Swaps in a minibinder against omega-amidase

The target is an omega-amidase from Endopterygota; the stretch shown may be one domain of it.

Target sequence: MSQLAGGIMRLVLLQLKGVKDKTSNVLNAVSKINQVAQKYKPRLVALPECFNCPYGTKYFRQYSEPIPDGFTSQELSAAAKNHGIYIVGGTIPELDENGSIYNTCTIWAPNGNLITKYRKMHLFDIDVKGGIRFRESETLAAGSDFTTLNS

Starting binder, the first parent sequence: EDDFFFRIRIDEDDEGIKAIIDVPPDDDSIDSVFQLINLVISIKRLLRMLDNGEITIEQLEEEIVRLFKERRRRQ

Predicted structure:
Amino acid sequence: MSQLAGGIMRLVLLQLKGVKDKTSNVLNAVSKINQVAQKYKPRLVALPECFNCPYGTKYFRQYSEPIPDGFTSQELSAAAKNHGIYIVGGTIPELDENGSIYNTCTIWAPNGNLITKYRKMHLFDIDVKGGIRFRESETLAAGSDFTTLNS
Amino acid sequence: EDDFFFRIRIDEDDEGIKAIIDVPPDDDSIDSVFQLINLVISIKRLLRMLDNGEITIEQLEEEIVRLFKERRRRQ
Repeated sequence: MSQLAGGIMRLVLLQLKGVKDKTSNVLNAVSKINQVAQKYKPRLVALPECFNCPYGTKYFRQYSEPIPDGFTSQELSAAAKNHGIYIVGGTIPELDENGSIYNTCTIWAPNGNLITKYRKMHLFDIDVKGGIRFRESETLAAGSDFTTLNS
Repeated sequence: EDDFFFRIRIDEDDEGIKAIIDVPPDDDSIDSVFQLINLVISIKRLLRMLDNGEITIEQLEEEIVRLFKERRRRQ
């Protein structure tokens, strides 16, 4: 039967091993994006949640960045532009101007522009016996603008 | 009659790839791009559920088919 020239749209979803160092996590993610973009010629590459940060409330403030001005955002923007692809930027801890921290997903266009960002609505909270608590909400604020992905 | 194809390869090797998904191309409209991104986010959630043992690979494939059919109805 006929072959479809340009008849496949390829998406690549990455799985990354995190380390403690934020810069290392970001540069490793970019290196993997470069590798898969060259090898598979995808339309879109997606990163995991919390890819630049160890998961845990004690890390979120330390690793937080403004978006799009922060280091992680600028590296993802450049990677999207360099390869002409969409990047779904996983999530990173976002610091806003009021000092609130969000678990924020960024979406980058092939020209490097930030299409939108999406702050997670559902934070992970647990209470443990004995009064010790782990709450994502105590460090991360819940996002309230969930419609930006569907404008 | 309503033929739809997709192919998913779930990789667990050391290349750092969780999945490669091949689907029919869309028309590059802004609506199609947003629908694709939302679909990707949904697939990532399903893959996490697979990793956690909450669903089987067969259930994952069935749900991906359902999501792609739902996407096509919106177009």

Every structure and binding effect described here is computed, not measured, and may be mistaken.

Trial 1. The first swap is R7N, in the binder's first strand. R7 has no steady contact with the target, so a positive side chain gives way to a smaller, neutral one away from the interface. Predicted affinity is essentially unchanged, and the parent sequence stays as it was. N7 touches nothing on the target either. The binder settles a little differently, with E15 now forming a salt bridge with target K32, but a position without contacts probably has little to lose.

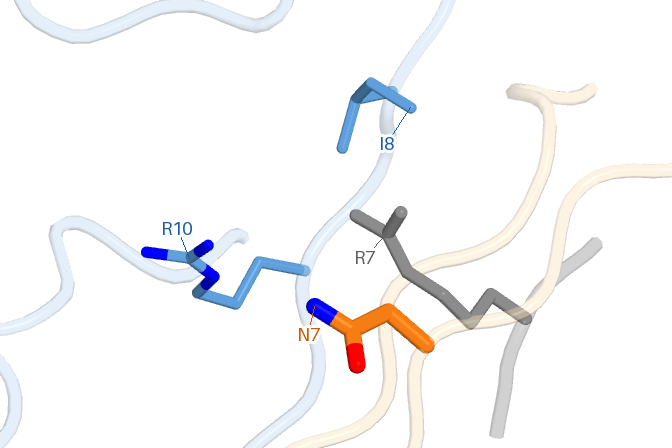
R7N, with the old side chain in gray, the new one in orange and target residues I8 and R10 in blue. Throughout, dashed lines are the polar contacts of just the one model drawn; the discussion ignores those that don't recur across predictions.

Trial 2. R71P falls in the binder's second helix, far along the chain, where R71 makes no steady contact with the target. The swap is predicted to impair binding by a large margin, so R71 is kept. P71 does not reach the target either, and the contacts lost around I17 are partly offset by new ones at E15. The contacts do not explain so large a drop. Proline fits poorly inside helices, so damage to the binder's own fold is one possibility.

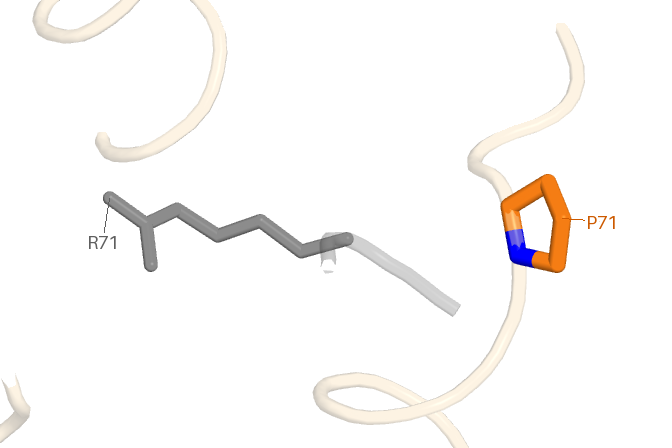
R71P, with the old binder laid onto the new pose; no target residue is close enough to be drawn.

Trial 3. D22E works on the second strand, which pairs with a target strand. D22 packs against target I8 and forms a salt bridge with target R10; glutamate keeps the negative charge on a longer side chain. The swap scores plainly below the parent sequence and is not carried forward. E22 still holds the salt bridge and also packs on R10, so lost charge cannot be the reason. Perhaps the extra length fits less well here, though the contacts do not show it.

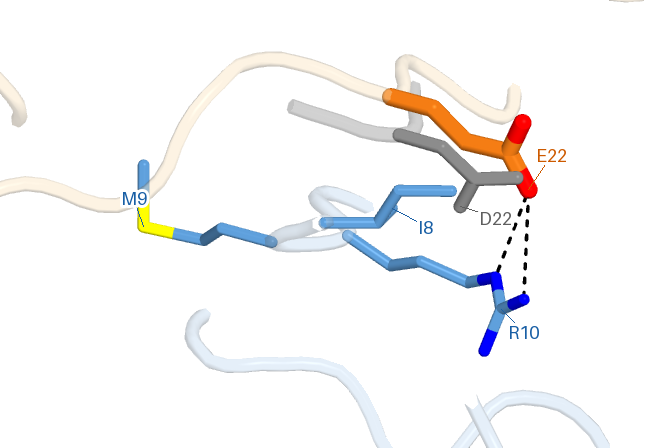
D22E, drawn with target residues I8, M9 and R10.

Trial 4. I20E is on the same strand. I20 lays a nonpolar side chain against target R10 and Y40, and the swap puts a negative charge there. The modelled interaction gets much weaker, and I20 stays. E20 still packs on Y40 but no longer on R10, despite the opposite charges. A likely reason is that a charged group is costly to bury where a greasy one sat.

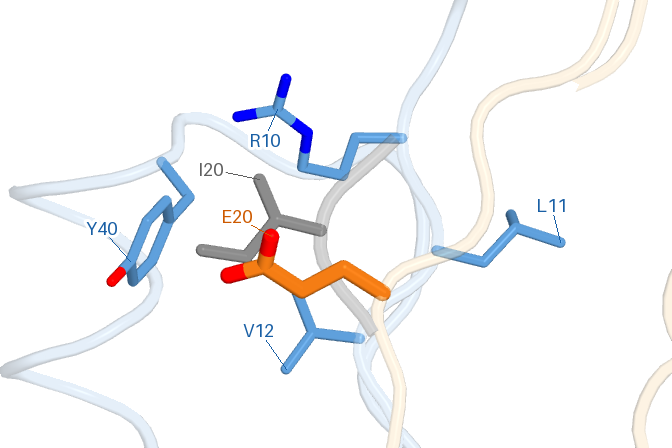
I20E, drawn with target residues R10, L11, V12 and Y40.

Trial 5. P25E changes the loop that follows the second strand. P25 packs on target G7, and proline's backbone has no N-H to offer a hydrogen bond. The swap is predicted to impair binding, and P25 remains. On paper E25 gains a good deal: a backbone-to-backbone hydrogen bond with G7, packing on M9 and a salt bridge with R43. These contacts do not explain the loss, though a charged side chain beside greasy M9 may be a poor match.

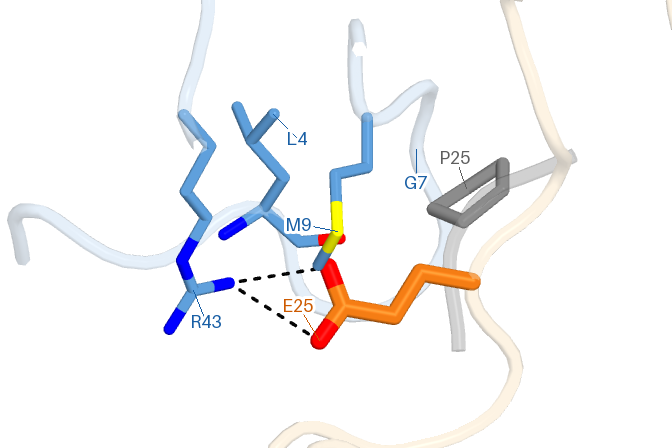
P25E, with the old binder laid onto the new pose and target residues L4, G7, M9 and R43.

Trial 6. R7E returns to the first strand, this time reversing the charge of a residue that has no steady target contact. Predicted affinity hardly moves, and the parent sequence is kept. E7 also stays clear of the target. Together with R7N, this suggests that the side chain's charge matters little at this position.

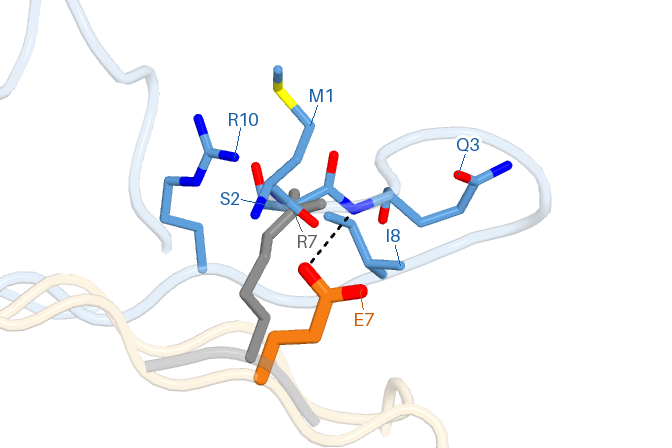
R7E, drawn with target residues M1, S2, Q3, I8 and R10.

Trial 7. D26P is in the loop, next to P25. D26 packs on target M9 and forms a salt bridge with target R43, and proline can supply no charge. The swap scores below the parent sequence, so D26 stays. P26 only grazes M9, and the salt bridge is gone. Losing that charge pairing is a plausible cause, although the binder also shifts and contacts change elsewhere.

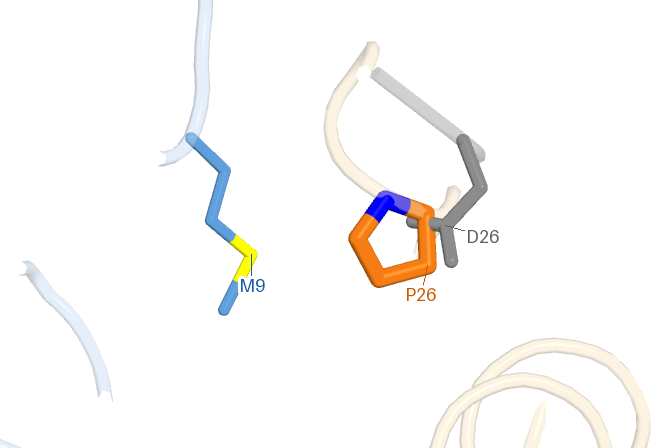
D26P, with the old binder laid onto the new pose and target residue M9.

Trial 8. R48Q sits towards the end of the first helix, where R48 forms a salt bridge with target E49. Glutamine is polar but uncharged. The swap is predicted to destabilize the complex, and R48 is retained. Q48 finds no steady contact on the target, and the salt bridge between D26 and R43 disappears as well. The simplest reading is that a positive charge is useful opposite E49.

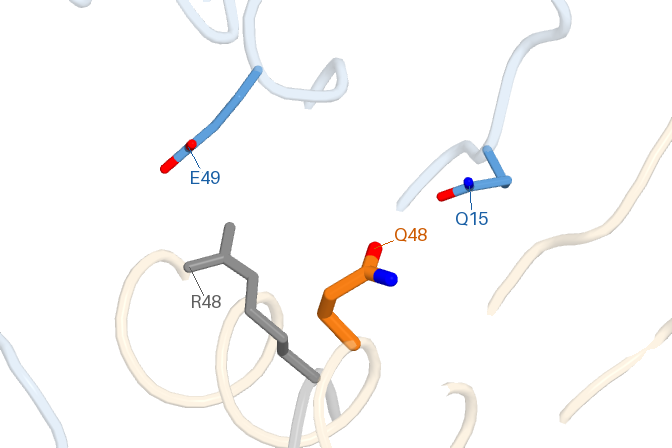
R48Q, drawn with target residues Q15 and E49.

Trial 9. L36E is on the face of the first helix that meets the target. L36 packs among M9, L11 and L44, all nonpolar, and the swap brings in a negative charge. Predicted affinity decreases, and L36 stays. E36 keeps its contact with M9 and gains a salt bridge with R43, but loses L11 and L44, while D26 gives up its own salt bridge with R43. The new charge pairing apparently does not repay the lost greasy packing.

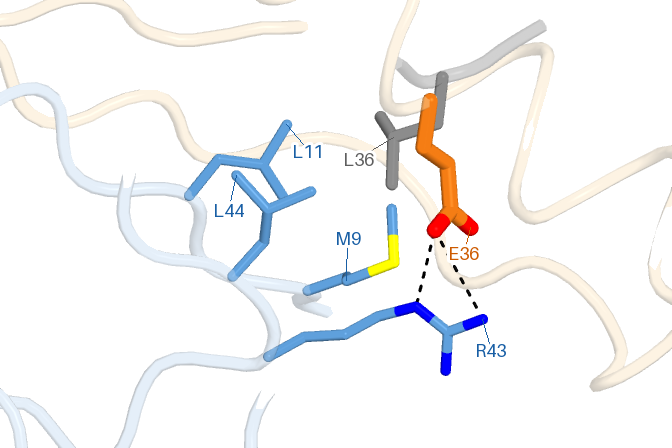
L36E, drawn with target residues M9, L11, R43 and L44.

Trial 10. D26N revisits the loop aspartate that packs on M9 and pairs with R43. Asparagine is nearly the same size but neutral. The modelled interaction becomes far weaker, and D26 is kept. N26 has no steady contact with the target. Since size barely changes, the missing negative charge is the likelier cause, which agrees with D26P.

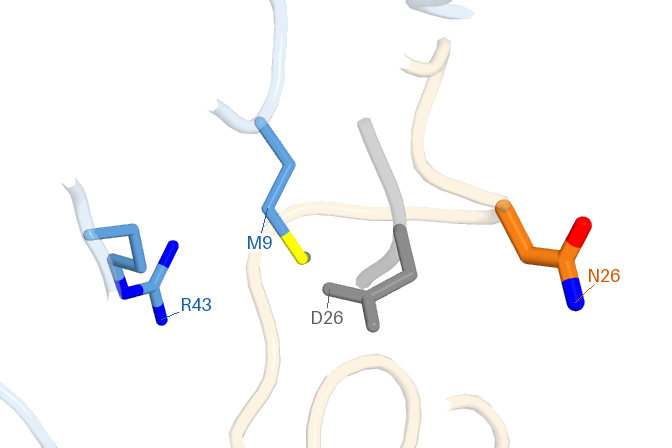
D26N, drawn with target residues M9 and R43.

Trial 11. R71F goes back to the second helix, to the arginine without a steady target contact, and offers a large aromatic side chain. It is predicted to impair binding severely, so R71 stays once more. F71 makes no target contact, and the contacts again leave the drop unexplained. Phenylalanine is not a helix breaker as proline is, so proline's effect on the helix cannot be the whole story at this position.

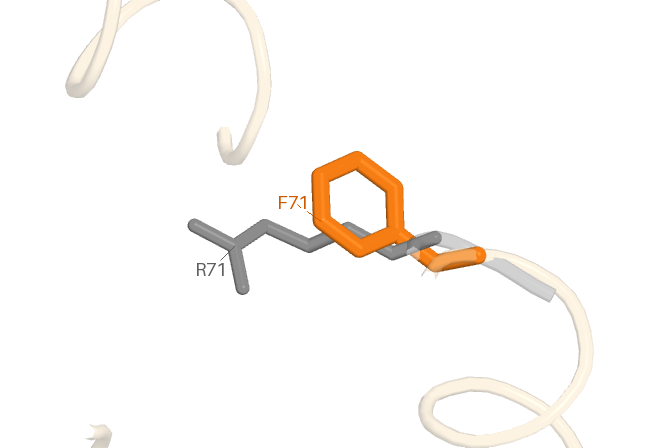
R71F, with the old binder laid onto the new pose; no target residue is close enough to be drawn.

Trial 12. P25V takes up the loop position where P25 packs on G7, now with a small, branched, nonpolar side chain. The swap is predicted to improve binding, and V25 is carried into the parent sequence. V25 forms a backbone-to-backbone hydrogen bond with G7 and packs on M9. E25 made the same hydrogen bond, so that bond alone cannot account for the gain; a nonpolar side chain beside M9 probably suits the site better than a charged one.

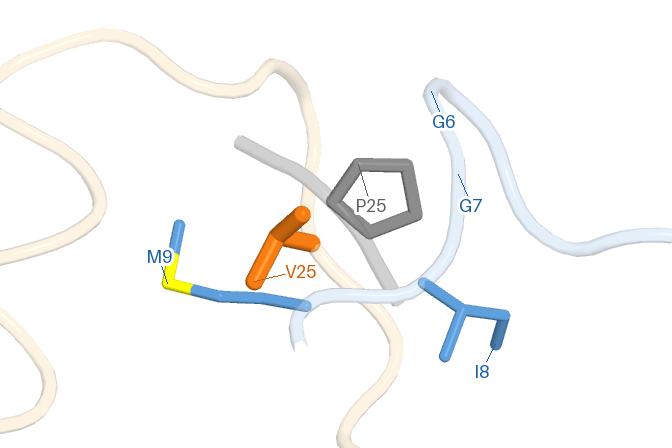
P25V, drawn with target residues G6, G7, I8 and M9.

Trial 13. I41E is in the middle of the first helix, made on the parent sequence with V25. I41 has no steady contact with the target, and the swap exchanges a greasy side chain for a negative one. The new version scores above its parent, and E41 is carried forward alongside V25. The contacts give no clear reason: E41 lies near target E49, a like charge that should if anything repel it. F4 and V25 do now pack on target I8, which may help.

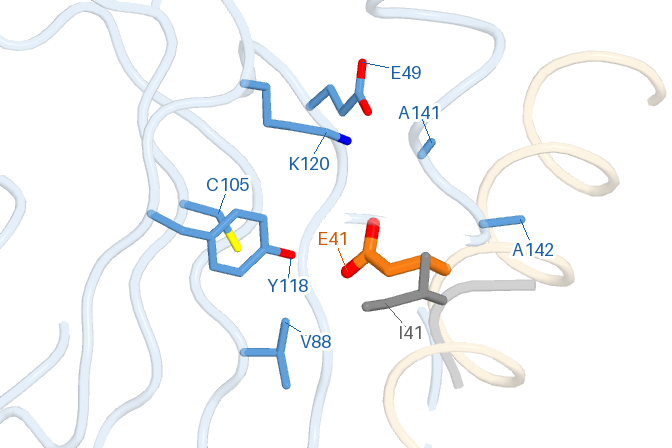
I41E, drawn with target residues E49, V88, C105, Y118, K120, A141 and A142.

Trial 14. D26P is tried again, now beside V25 and E41. In this parent sequence D26 no longer has a steady contact with the target. Predicted affinity stays about level, and D26 is kept. P26 just brushes A5 and G6, while V25 loses its packing on I8. With no salt bridge to R43 left to break, the swap probably has less to cost than it did before.

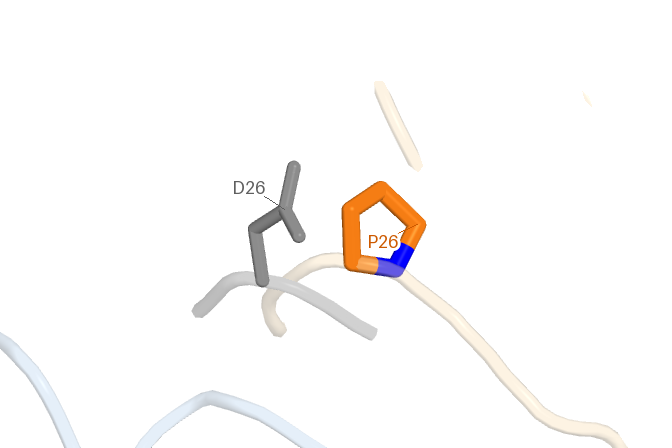
D26P in the later parent sequence; no target residue is close enough to be drawn.

Trial 15. K44Q is on the first helix. K44 packs on target L13 and P48, and its side chain hydrogen-bonds to the backbone of target L47. The swap makes no real difference to the modelled binding, and K44 stays. Q44 keeps the packing on L13 and the bond to L47, and adds hydrogen bonds with L14, Q15 and A46. Glutamine is polar enough to replace lysine's hydrogen bond, but the additions bring no predicted benefit, perhaps because F4 and V25 lose I8.

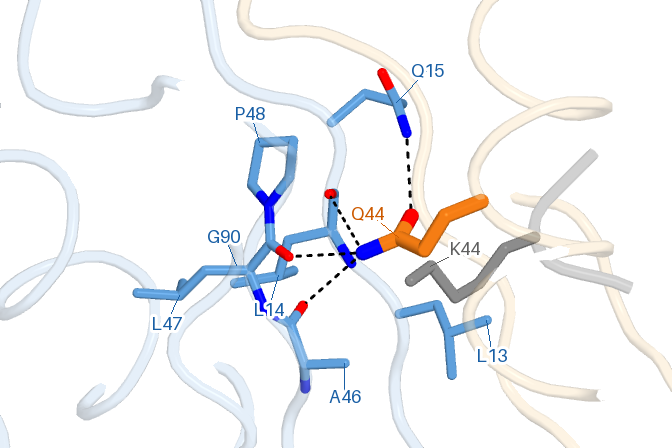
K44Q, drawn with target residues L13, L14, Q15, A46, L47, P48 and G90.

Trial 16. R9V is on the first strand, where R9 only skims target Y40. It replaces a long, charged side chain with a short, nonpolar one. The prediction is a near tie, and R9 remains. V9 has no steady target contact, and D11 loses its hydrogen bond to Y40. Contacts this slight at the edge of the site seem to carry little weight.

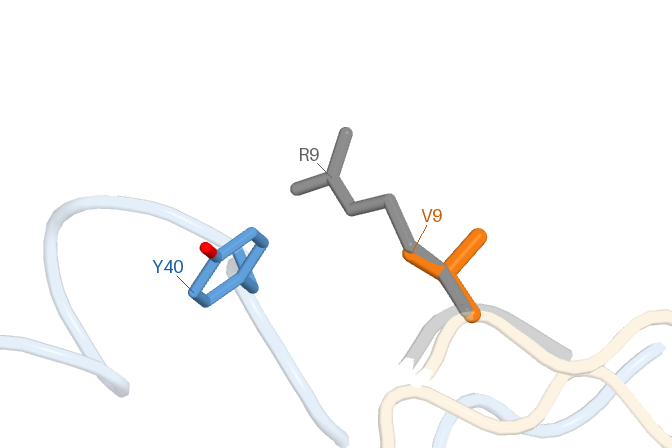
R9V, drawn with target residue Y40.

Trial 17. D28Y is in the loop just before the first helix. D28 packs on target L4 and R43, forms a salt bridge with R43, and hydrogen-bonds to it through its backbone. The swap leaves predicted affinity about where it was, and D28 is kept. Y28 gives up the salt bridge but spreads over M1, Q3, I8, M9 and R43, and its side chain hydrogen-bonds to the backbone of I8. The broad aromatic contact may roughly offset the lost charge pairing.

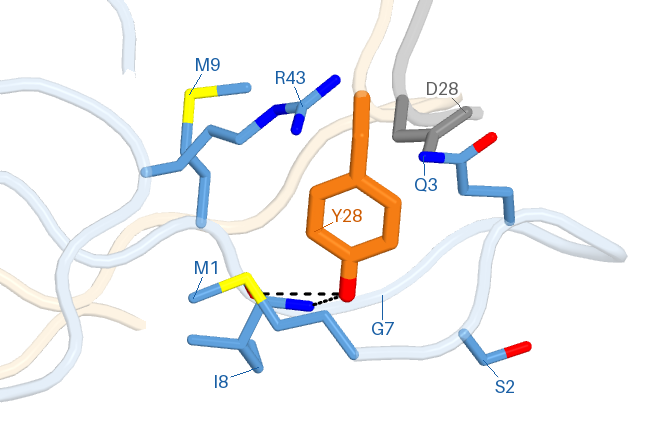
D28Y, drawn with target residues M1, S2, Q3, G7, I8, M9 and R43.

The best-scoring design carries two swaps, P25V and I41E, and is predicted to bind better than the starting binder.

Final binder sequence: EDDFFFRIRIDEDDEGIKAIIDVPVDDDSIDSVFQLINLVESIKRLLRMLDNGEITIEQLEEEIVRLFKERRRRQ

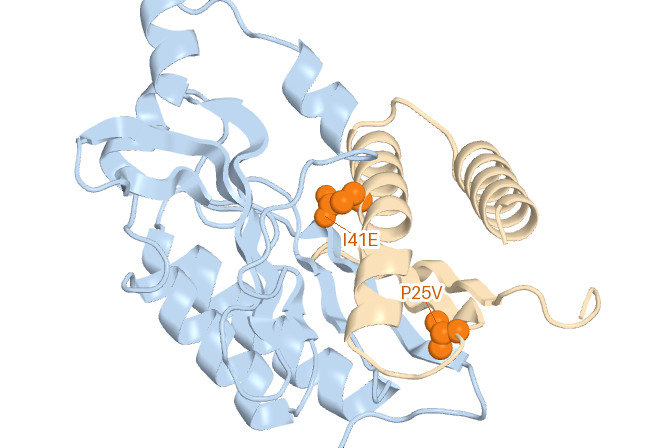
The whole final complex, with the target in pale blue, the binder in pale orange and the side chains that differ from the start as orange spheres.

What this target wants from a binder, as far as the predictions go, begins with a strand that pairs with its own. Binder residues A19, I21 and V23 hydrogen-bond through their backbones to target L13, L11 and M9. Along that strand, the predictions favor a nonpolar side chain at position 20, and aspartate over glutamate at 22, facing R10. At 25, in the loop, they favor valine over proline and glutamate over neither.

The first helix should show a nonpolar side chain at 36 and a positive one at 48, opposite E49. Glutamate at 41 is favored over isoleucine, for reasons the contacts leave open. An aspartate at 26 matters when it pairs with R43, and seems dispensable once that contact is gone.

Positions 7, 9, 28 and 44 tolerate the swaps tried, so they look like poor places to seek large gains. The predictions advise against putting a negative charge into the greasy patches at 20 and 36, even where a salt bridge is on offer, and against removing charges that pair with R43 or E49 without a replacement contact. They also favor leaving R71 alone: both swaps there cost a great deal, although it never touches the target.